# Minibinder edits against a MazG-like protein

The target is the NTP pyrophosphohydrolase MazG-like domain-containing protein from Bradymonadales.

Target sequence: MPDDTHRPATSPTELRLQGLKRAQSLGDEAASWGFDWPSVDGALAKVEEEIAEVRAELAAPTPAPERLRAELGDLLFAVVNVARHLNIDAQAALDEASDTFSHRIASVREQAARAGHLPEDLSLDELEALWQNAKAAAGLDSPNSSDL

Starting binder sequence: MREIVERLARAVERAENPADIRRAFLNFIAAVYESDRSGYSMEVLYKLYNVQKEIARHVKRQSAMPGLLSFEEIKEFARRIVAKGYEILKLL

Here is the predicted structure of the unmutated complex.
């Protein structure tokens, strides 16, 4: 049987290109020797704390870009820890959300073109309406079946 | 702004446990972020920032070291934050 020439999904170099997978692996390692919250509630509380740090910095008279970058990194890491406690692959979840977003953006462009417009010719309200059309169509294929 | 500080004051007085104070503090930070602060002096903006940083530091310490402060000590801290909020209102 011919071997599929796919590369292995996770190498050290690929982990650096997939930041959420790297973060999750580091979290799993720390948890293996007891450095973890006892439940998802602690991880969720950490997310709330990091959001508050970002909000406080944005409300400053002169927000510091390096502090915002650090706070956003901490927030992303906290979200990964929530995923760990839920047994969800954070990188895969983000990839799926990104694919969904990409498909909806393509639909918005296609809808605009059918109406004779470039997306930049439309107002934010008009773009939002096209987005909701794309979202409603995708919702019909939701993994959570929408039973009649 | 006055409504935001008054909401914090009421939540602090009604609080029955540290989690109530934590929620009140996070709600305050969110409300300040969402408020229209155009026209505020630099002095007021920095005082608001400093109060929010005090809150955030307190919340992180409580999460890292549960039981470091008694509920009475936490509530006393929260009342000092409320007092700072009212001092800021005097500058508006």
């Amino acid at each position: 049987m011919p071997d599929d020439t796919h590369r292995p999904a996770t190498s050290p170099t690929e982990l650096r290109l997939q930041g959420l997978k790297r973060a999750q692996s580091l979290g799993d390692e720390a948890a293996s020797w007891g450095f973890d919250w006892p439940s998802v509630d602690g991880a969720l509380a950490k997310v709330e704390e990091e959001i508050a740090e970002v909000r406080a910095e944005l409300a400053a008279p002169t927000p510091a870009p390096e502090r915002l970058r650090a706070e956003l990194g901490d927030l992303l890491f906290a979200v990964v820890n929530v995923a760990r406690h839920l047994n969800i692959d954070a990188q895969a979840a983000l990839d799926e959300a990104s694919d969904t977003f990409s498909h909806r953006i393509a639909s918005v462009r296609e809808q605009a073109a059918r109406a004779g417009h470039l997306p930049e010719d439309l107002s934010l309200d008009e773009l939002e309406a096209l987005w909701q059309n794309a979202k409603a169509a995708a919702g019909l294929d939701s993994p959570n079946s929408s039973d009649l | 702004m006055r409504e935001i500080v008054e909401r914090l004051a009421r939540a602090v007085e009604r609080a029955e446990n540290p989690a109530d104070i934590r929620r009140a503090f996070l709600n305050f930070i969110a409300a300040v972020y969402e408020s229209d602060r155009s026209g505020y002096s630099m002095e007021v903006l920095y005082k608001l920032y400093n109060v929010q940083k005090e809150i955030a530091r307190h919340v992180k310490r409580q999460s890292a070291m549960p039981g470091l402060l008694s509920f009475e000590e936490i509530k006393e801290f929260a009342r000092r934050i409320v007092a700072k909020g009212y001092e800021i209102l005097k500058l508006l």

All structures here are predicted, and every binding outcome is computed from them rather than measured.

## The binder's loop and its flanking helices

Does the p.Arg37Gln mutant show enhanced predicted affinity over the template, the best design so far and initially the starting binder?

Result: No, greatly diminished. Binder Arg37, in the loop between helices 2 and 3, rests against target Ala59. With glutamine, the binder cannot be placed reliably. Arginine's reach or its positive charge may matter beside this acidic target.

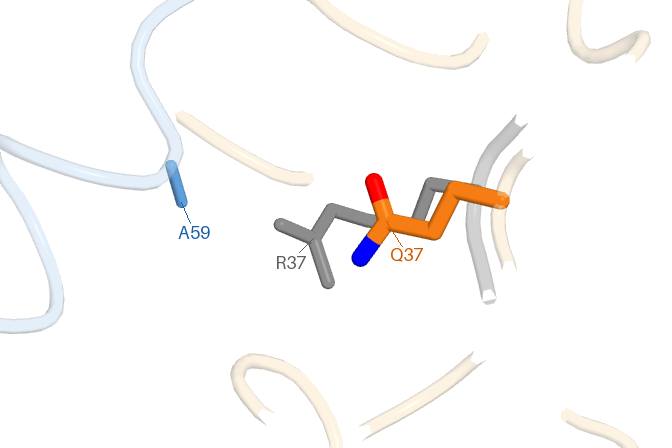
Close-up of p.Arg37Gln with target Ala59, showing the old side chain in gray, the new one in orange and the target in blue. The close-ups each come from a single predicted structure, whose polar contacts are dashed; the text counts only contacts that most of the models share.

Rate p.Ala56His for predicted binding: helps, hurts, or neutral?

Result: Hurts, badly. Binder Ala56, on helix 3, only grazes target Glu53, and the histidine mutant has no dependable bound arrangement. A rigid, polar ring may fit poorly against the target helix here.

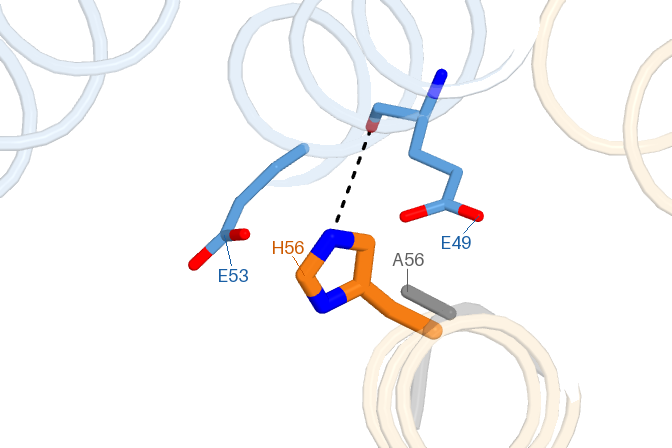
The p.Ala56His edit with target Glu49 and Glu53.

Can you tell whether p.Ile29Tyr improves or worsens modelled binding?

Result: Worsens it greatly. Binder Ile29, on helix 2, makes a nonpolar contact with target Ala52. Tyrosine leaves the docking uncertain, perhaps because its long ring cannot fit where isoleucine meets alanine's methyl group.

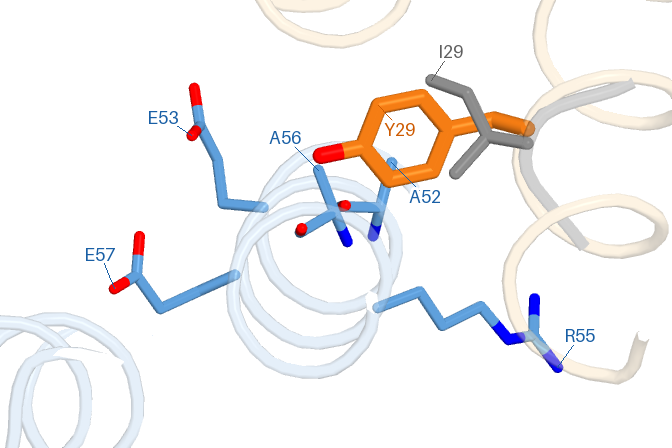
The p.Ile29Tyr mutant laid onto the template's pose, with target Ala52, Glu53, Arg55, Ala56 and Glu57.

Is predicted binding enhanced by p.Tyr46Gln?

Result: Yes, greatly enhanced, and this mutant becomes the template. Binder position 46, on helix 3, lies against Pro61 in a target loop with either side chain. A slimmer, flexible residue may suit the loop better, but the unchanged contact does not explain the gain.

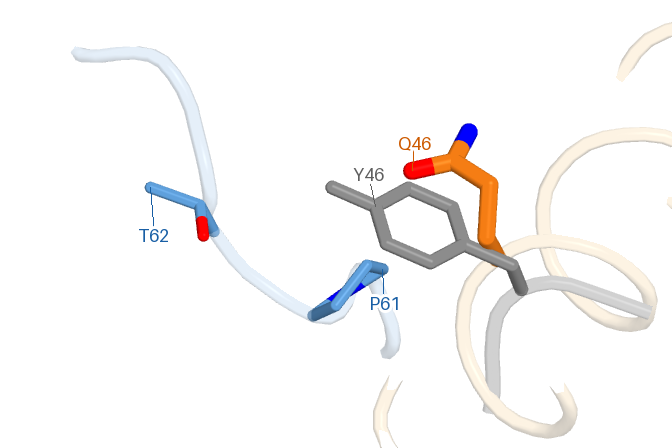
The p.Tyr46Gln edit with target Pro61 and Thr62.

Does p.Tyr49Leu leave the binder's predicted affinity intact?

Result: No, it drops steeply. In the template, binder Tyr49 on helix 3 covers target Ala56, Glu57 and Ala60 and hydrogen-bonds to target Glu57 and Arg67. Leucine yields no convincing complex. It offers neither a broad ring nor a hydroxyl, and either loss could be responsible.

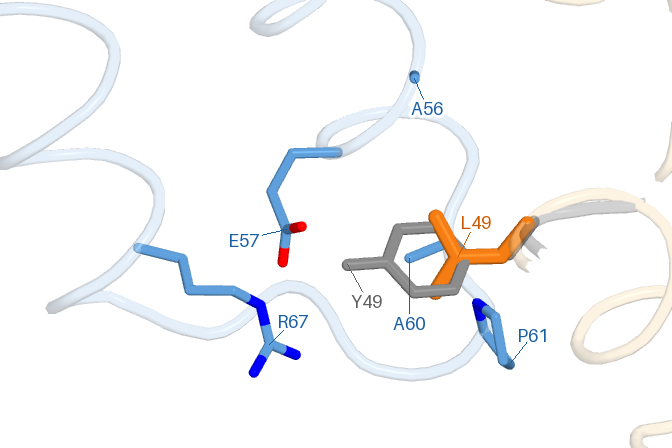
The p.Tyr49Leu mutant laid onto the template's pose, with target Ala56, Glu57, Ala60 and Arg67.

## Along the target helix

In which direction does p.Arg23Leu push predicted binding?

Result: Downward. Binder Arg23, on helix 2, forms a salt bridge with target Glu48. Leucine, shorter and uncharged, keeps no consistent contact with the target, so the missing charge pair is the likely cost.

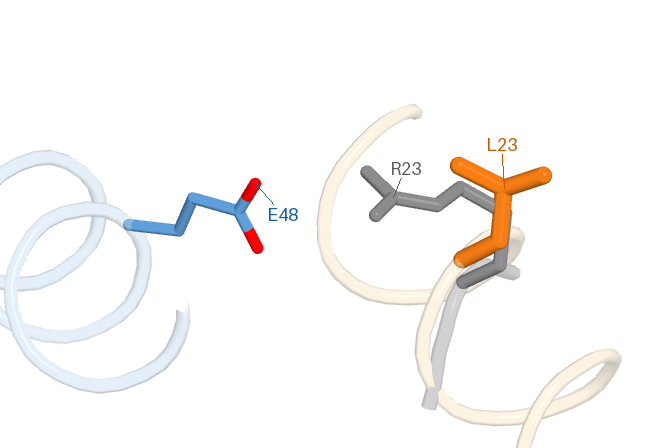
The p.Arg23Leu edit with target Glu48.

Does the p.Tyr33His mutant show enhanced computed affinity over the template?

Result: No, sharply diminished. Binder Tyr33, on helix 2, lies against target Arg55 and Leu58, whereas the histidine mutant has no reliable placement. The smaller, more polar ring may be a poor match for the nonpolar parts of those side chains.

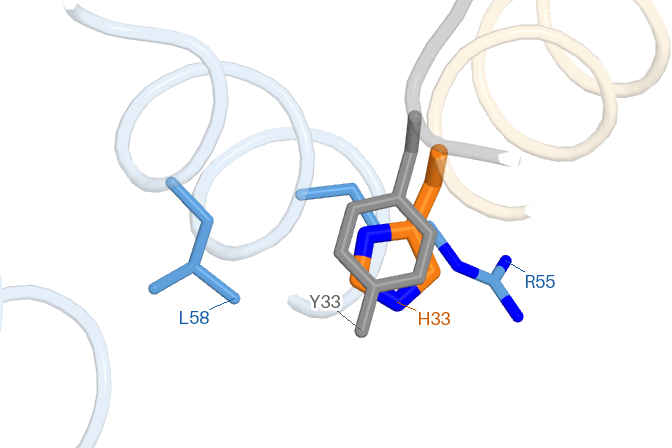
The p.Tyr33His edit with target Arg55 and Leu58.

Rate p.Ala56Tyr for modelled binding: helps, hurts, or neutral?

Result: Hurts, severely. Binder Ala56 sits against target Glu53 in this template, and tyrosine keeps that contact. However, binder Lys53 loses its salt bridges to target Glu53 and Glu71. The bulky ring plausibly disturbs this charged network one helical turn away.

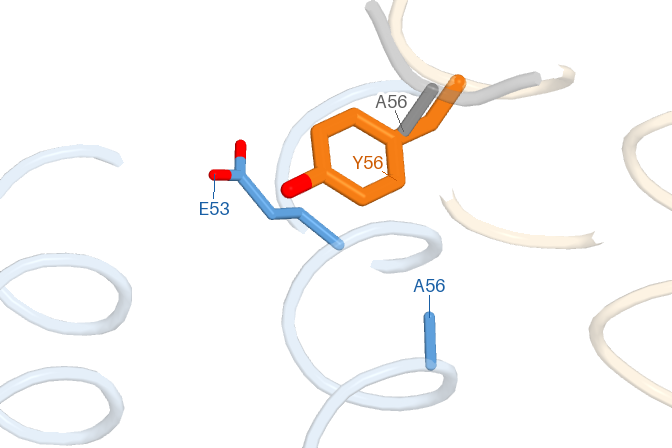
The p.Ala56Tyr edit with target Glu53 and Ala56.

## Around target Glu48 and Glu49

Does p.Ser63Thr improve or worsen predicted binding?

Result: Neither; it looks neutral. Binder Ser63, on helix 3, hydrogen-bonds to target Glu49. Threonine preserves the bond and adds packing against target Trp37 and Glu49, while binder Lys60 also settles against that glutamate. The extra contacts bring no clear benefit, and the template keeps serine.

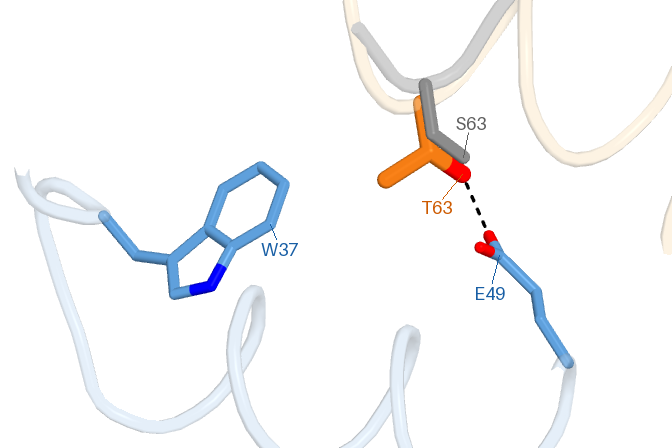
The p.Ser63Thr edit with target Trp37 and Glu49.

Is modelled binding enhanced by p.Ser63Phe?

Result: No, diminished. Phenylalanine reaches target Trp37 but gives up the hydrogen bond to target Glu49, and binder Arg22 loses its salt bridge to the same glutamate. Together with the threonine mutant, this suggests that a small hydroxyl-bearing residue suits the site better than a large nonpolar one.

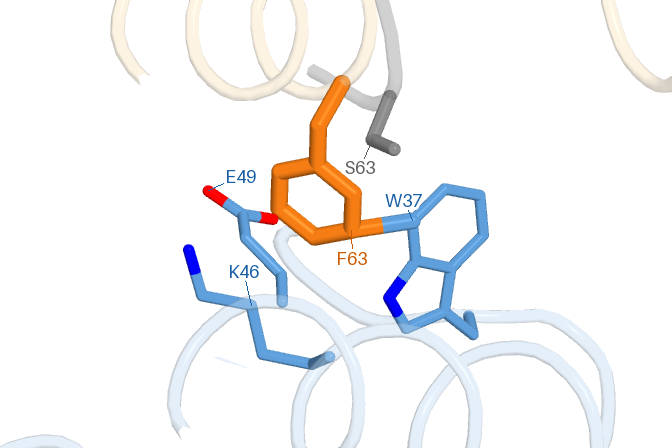
The p.Ser63Phe edit with target Trp37, Lys46 and Glu49.

Does p.Arg23His leave computed affinity intact?

Result: No, it drops. The salt bridge from binder Arg23 to target Glu48 disappears, and histidine finds no lasting partner. Histidine is short and mostly uncharged at neutral pH, so it probably falls short for the same reason as leucine.

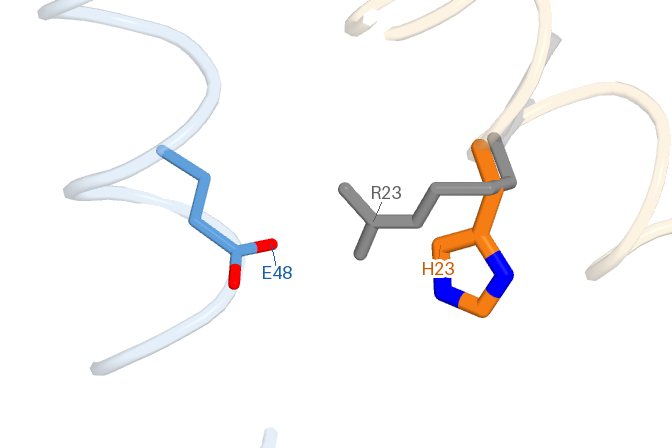
The p.Arg23His edit with target Glu48.

## The contact faces of binder helices 2 and 3

In which direction does p.Tyr33Trp push modelled binding?

Result: Far downward. Binder Tyr33 fits against target Arg55 and Leu58, but tryptophan leaves the complex ill-defined. With both a smaller and a larger ring faring poorly, aromatic character alone seems insufficient.

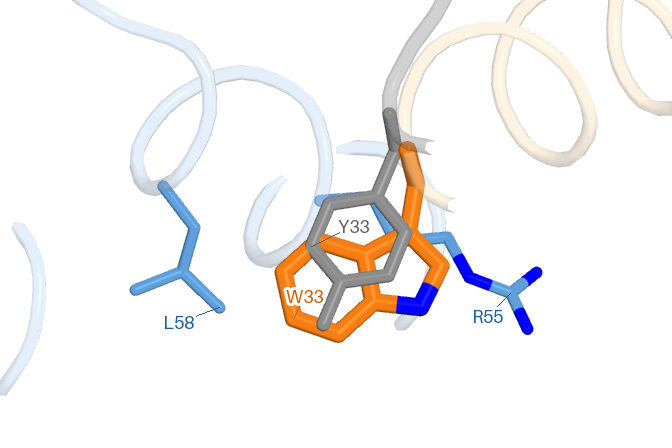
The p.Tyr33Trp edit with target Arg55 and Leu58.

Does the p.Lys53Met mutant show enhanced predicted affinity over the template?

Result: No, diminished. Binder Lys53, on helix 3, forms salt bridges with target Glu53 and Glu71. Methionine merely brushes target Ala56, and the binder's own Ala56 loses its packing against target Glu53. Since methionine is similar to lysine in length, the missing charge is the likely cause.

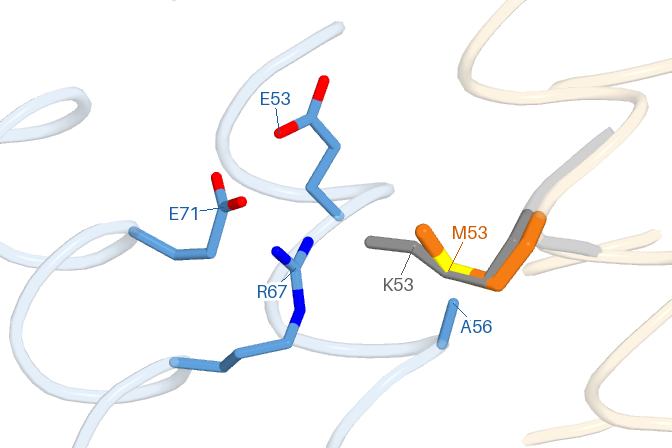
The p.Lys53Met edit with target Glu53, Ala56, Arg67 and Glu71.

Rate p.Val59Phe for predicted binding: helps, hurts, or neutral?

Result: Neutral, so the template keeps valine. Either side chain at this helix 3 position leans on target Glu49. Binder Leu26 gains packing against target Glu48, and binder Lys60 no longer sits near the like-charged target Lys46. In exchange, binder Lys53 loses its salt bridge to target Glu53, and binder Ser63 its hydrogen bond to target Glu49. These gains and losses may cancel.

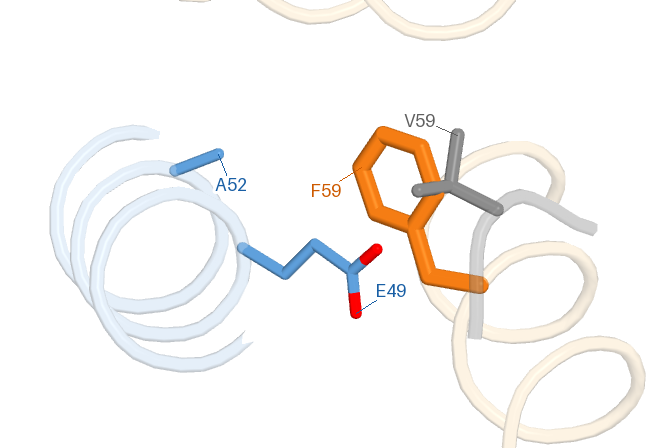
The p.Val59Phe edit with target Glu49 and Ala52.

Can you tell whether p.Tyr33Leu improves or worsens computed binding?

Result: Worsens it greatly. Without the tyrosine that meets target Arg55 and Leu58, the binder again lacks a trustworthy placement. Leucine is nonpolar yet cannot stand in, which suggests that tyrosine's particular shape, and possibly its hydroxyl, matters.

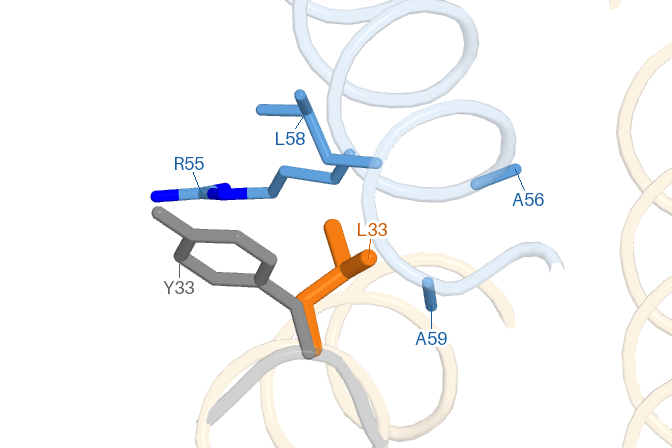
The p.Tyr33Leu mutant laid onto the template's pose, with target Arg55, Ala56, Leu58 and Ala59.

Is predicted binding enhanced by p.Leu26Ile?

Result: No, diminished. Binder Leu26, on helix 2, lightly contacts target Glu48 and Ala52, while isoleucine skims only the glutamate. So small a contact change explains little, though branching nearer the backbone may suit the helix less well.

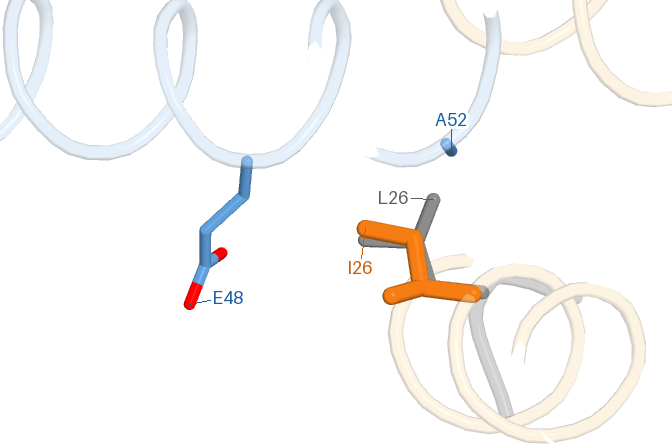
The p.Leu26Ile edit with target Glu48 and Ala52.

Does p.Ala56Leu leave the binder's predicted affinity intact?

Result: No, it actually increases, and this mutant becomes the template. Binder Leu56 keeps alanine's contact with target Glu53 and also reaches target Ala52. Binder Arg22 gains packing against target Glu49, although binder Lys53 loses its salt bridge to target Glu71. Leucine probably fills space here in a way that the rigid histidine and tyrosine rings cannot.

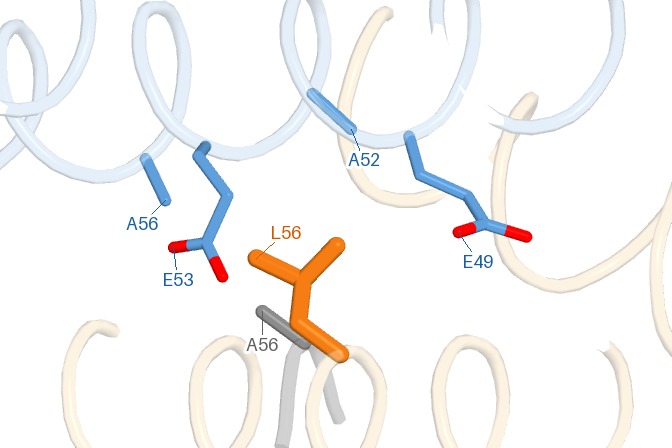
The p.Ala56Leu edit with target Glu49, Ala52, Glu53 and Ala56.

## The whole interface

The best design overall is p.Tyr46Gln/p.Ala56Leu. Its predicted binding ranks far above that of the starting binder, and its interface is modelled with confidence.

Final binder sequence: MREIVERLARAVERAENPADIRRAFLNFIAAVYESDRSGYSMEVLQKLYNVQKEILRHVKRQSAMPGLLSFEEIKEFARRIVAKGYEILKLL

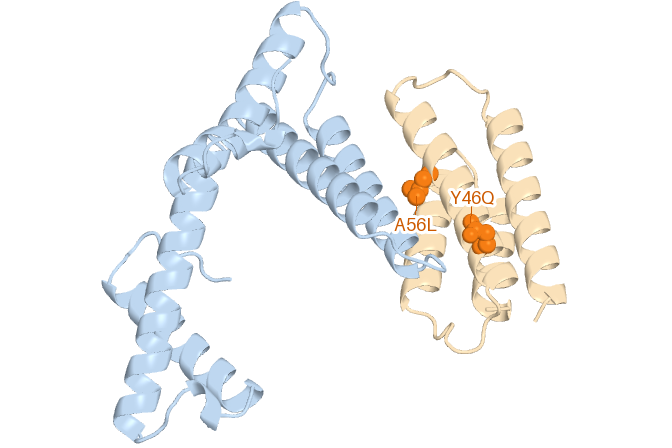
The final complex, with the target in pale blue, the binder in pale orange and the p.Tyr46Gln/p.Ala56Leu side chains as orange spheres.

The predictions favor long, positively charged side chains facing the target's glutamates. Binder Arg23 pairs with target Glu48, and binder Lys53 with target Glu53, and replacing either lowers predicted binding. Binder Arg22 and Lys60 add further salt bridges, though no mutant tests them.

They also favor closely matched packing along the target helix: binder Ile29 and Leu56 against target Ala52, binder Tyr33 against target Arg55 and Leu58, binder Arg37 against target Ala59, and binder Tyr49 both covering and hydrogen-bonding to target Glu57. Beside target Pro61, glutamine is strongly preferred to tyrosine at binder position 46. Binder position 59 accepts valine or phenylalanine, and position 63 serine or threonine.

On the binder, the predictions argue against removing the positive charges tested, replacing Tyr33 or Tyr49, putting rings at positions 29, 56 or 63, and exchanging Leu26 for isoleucine.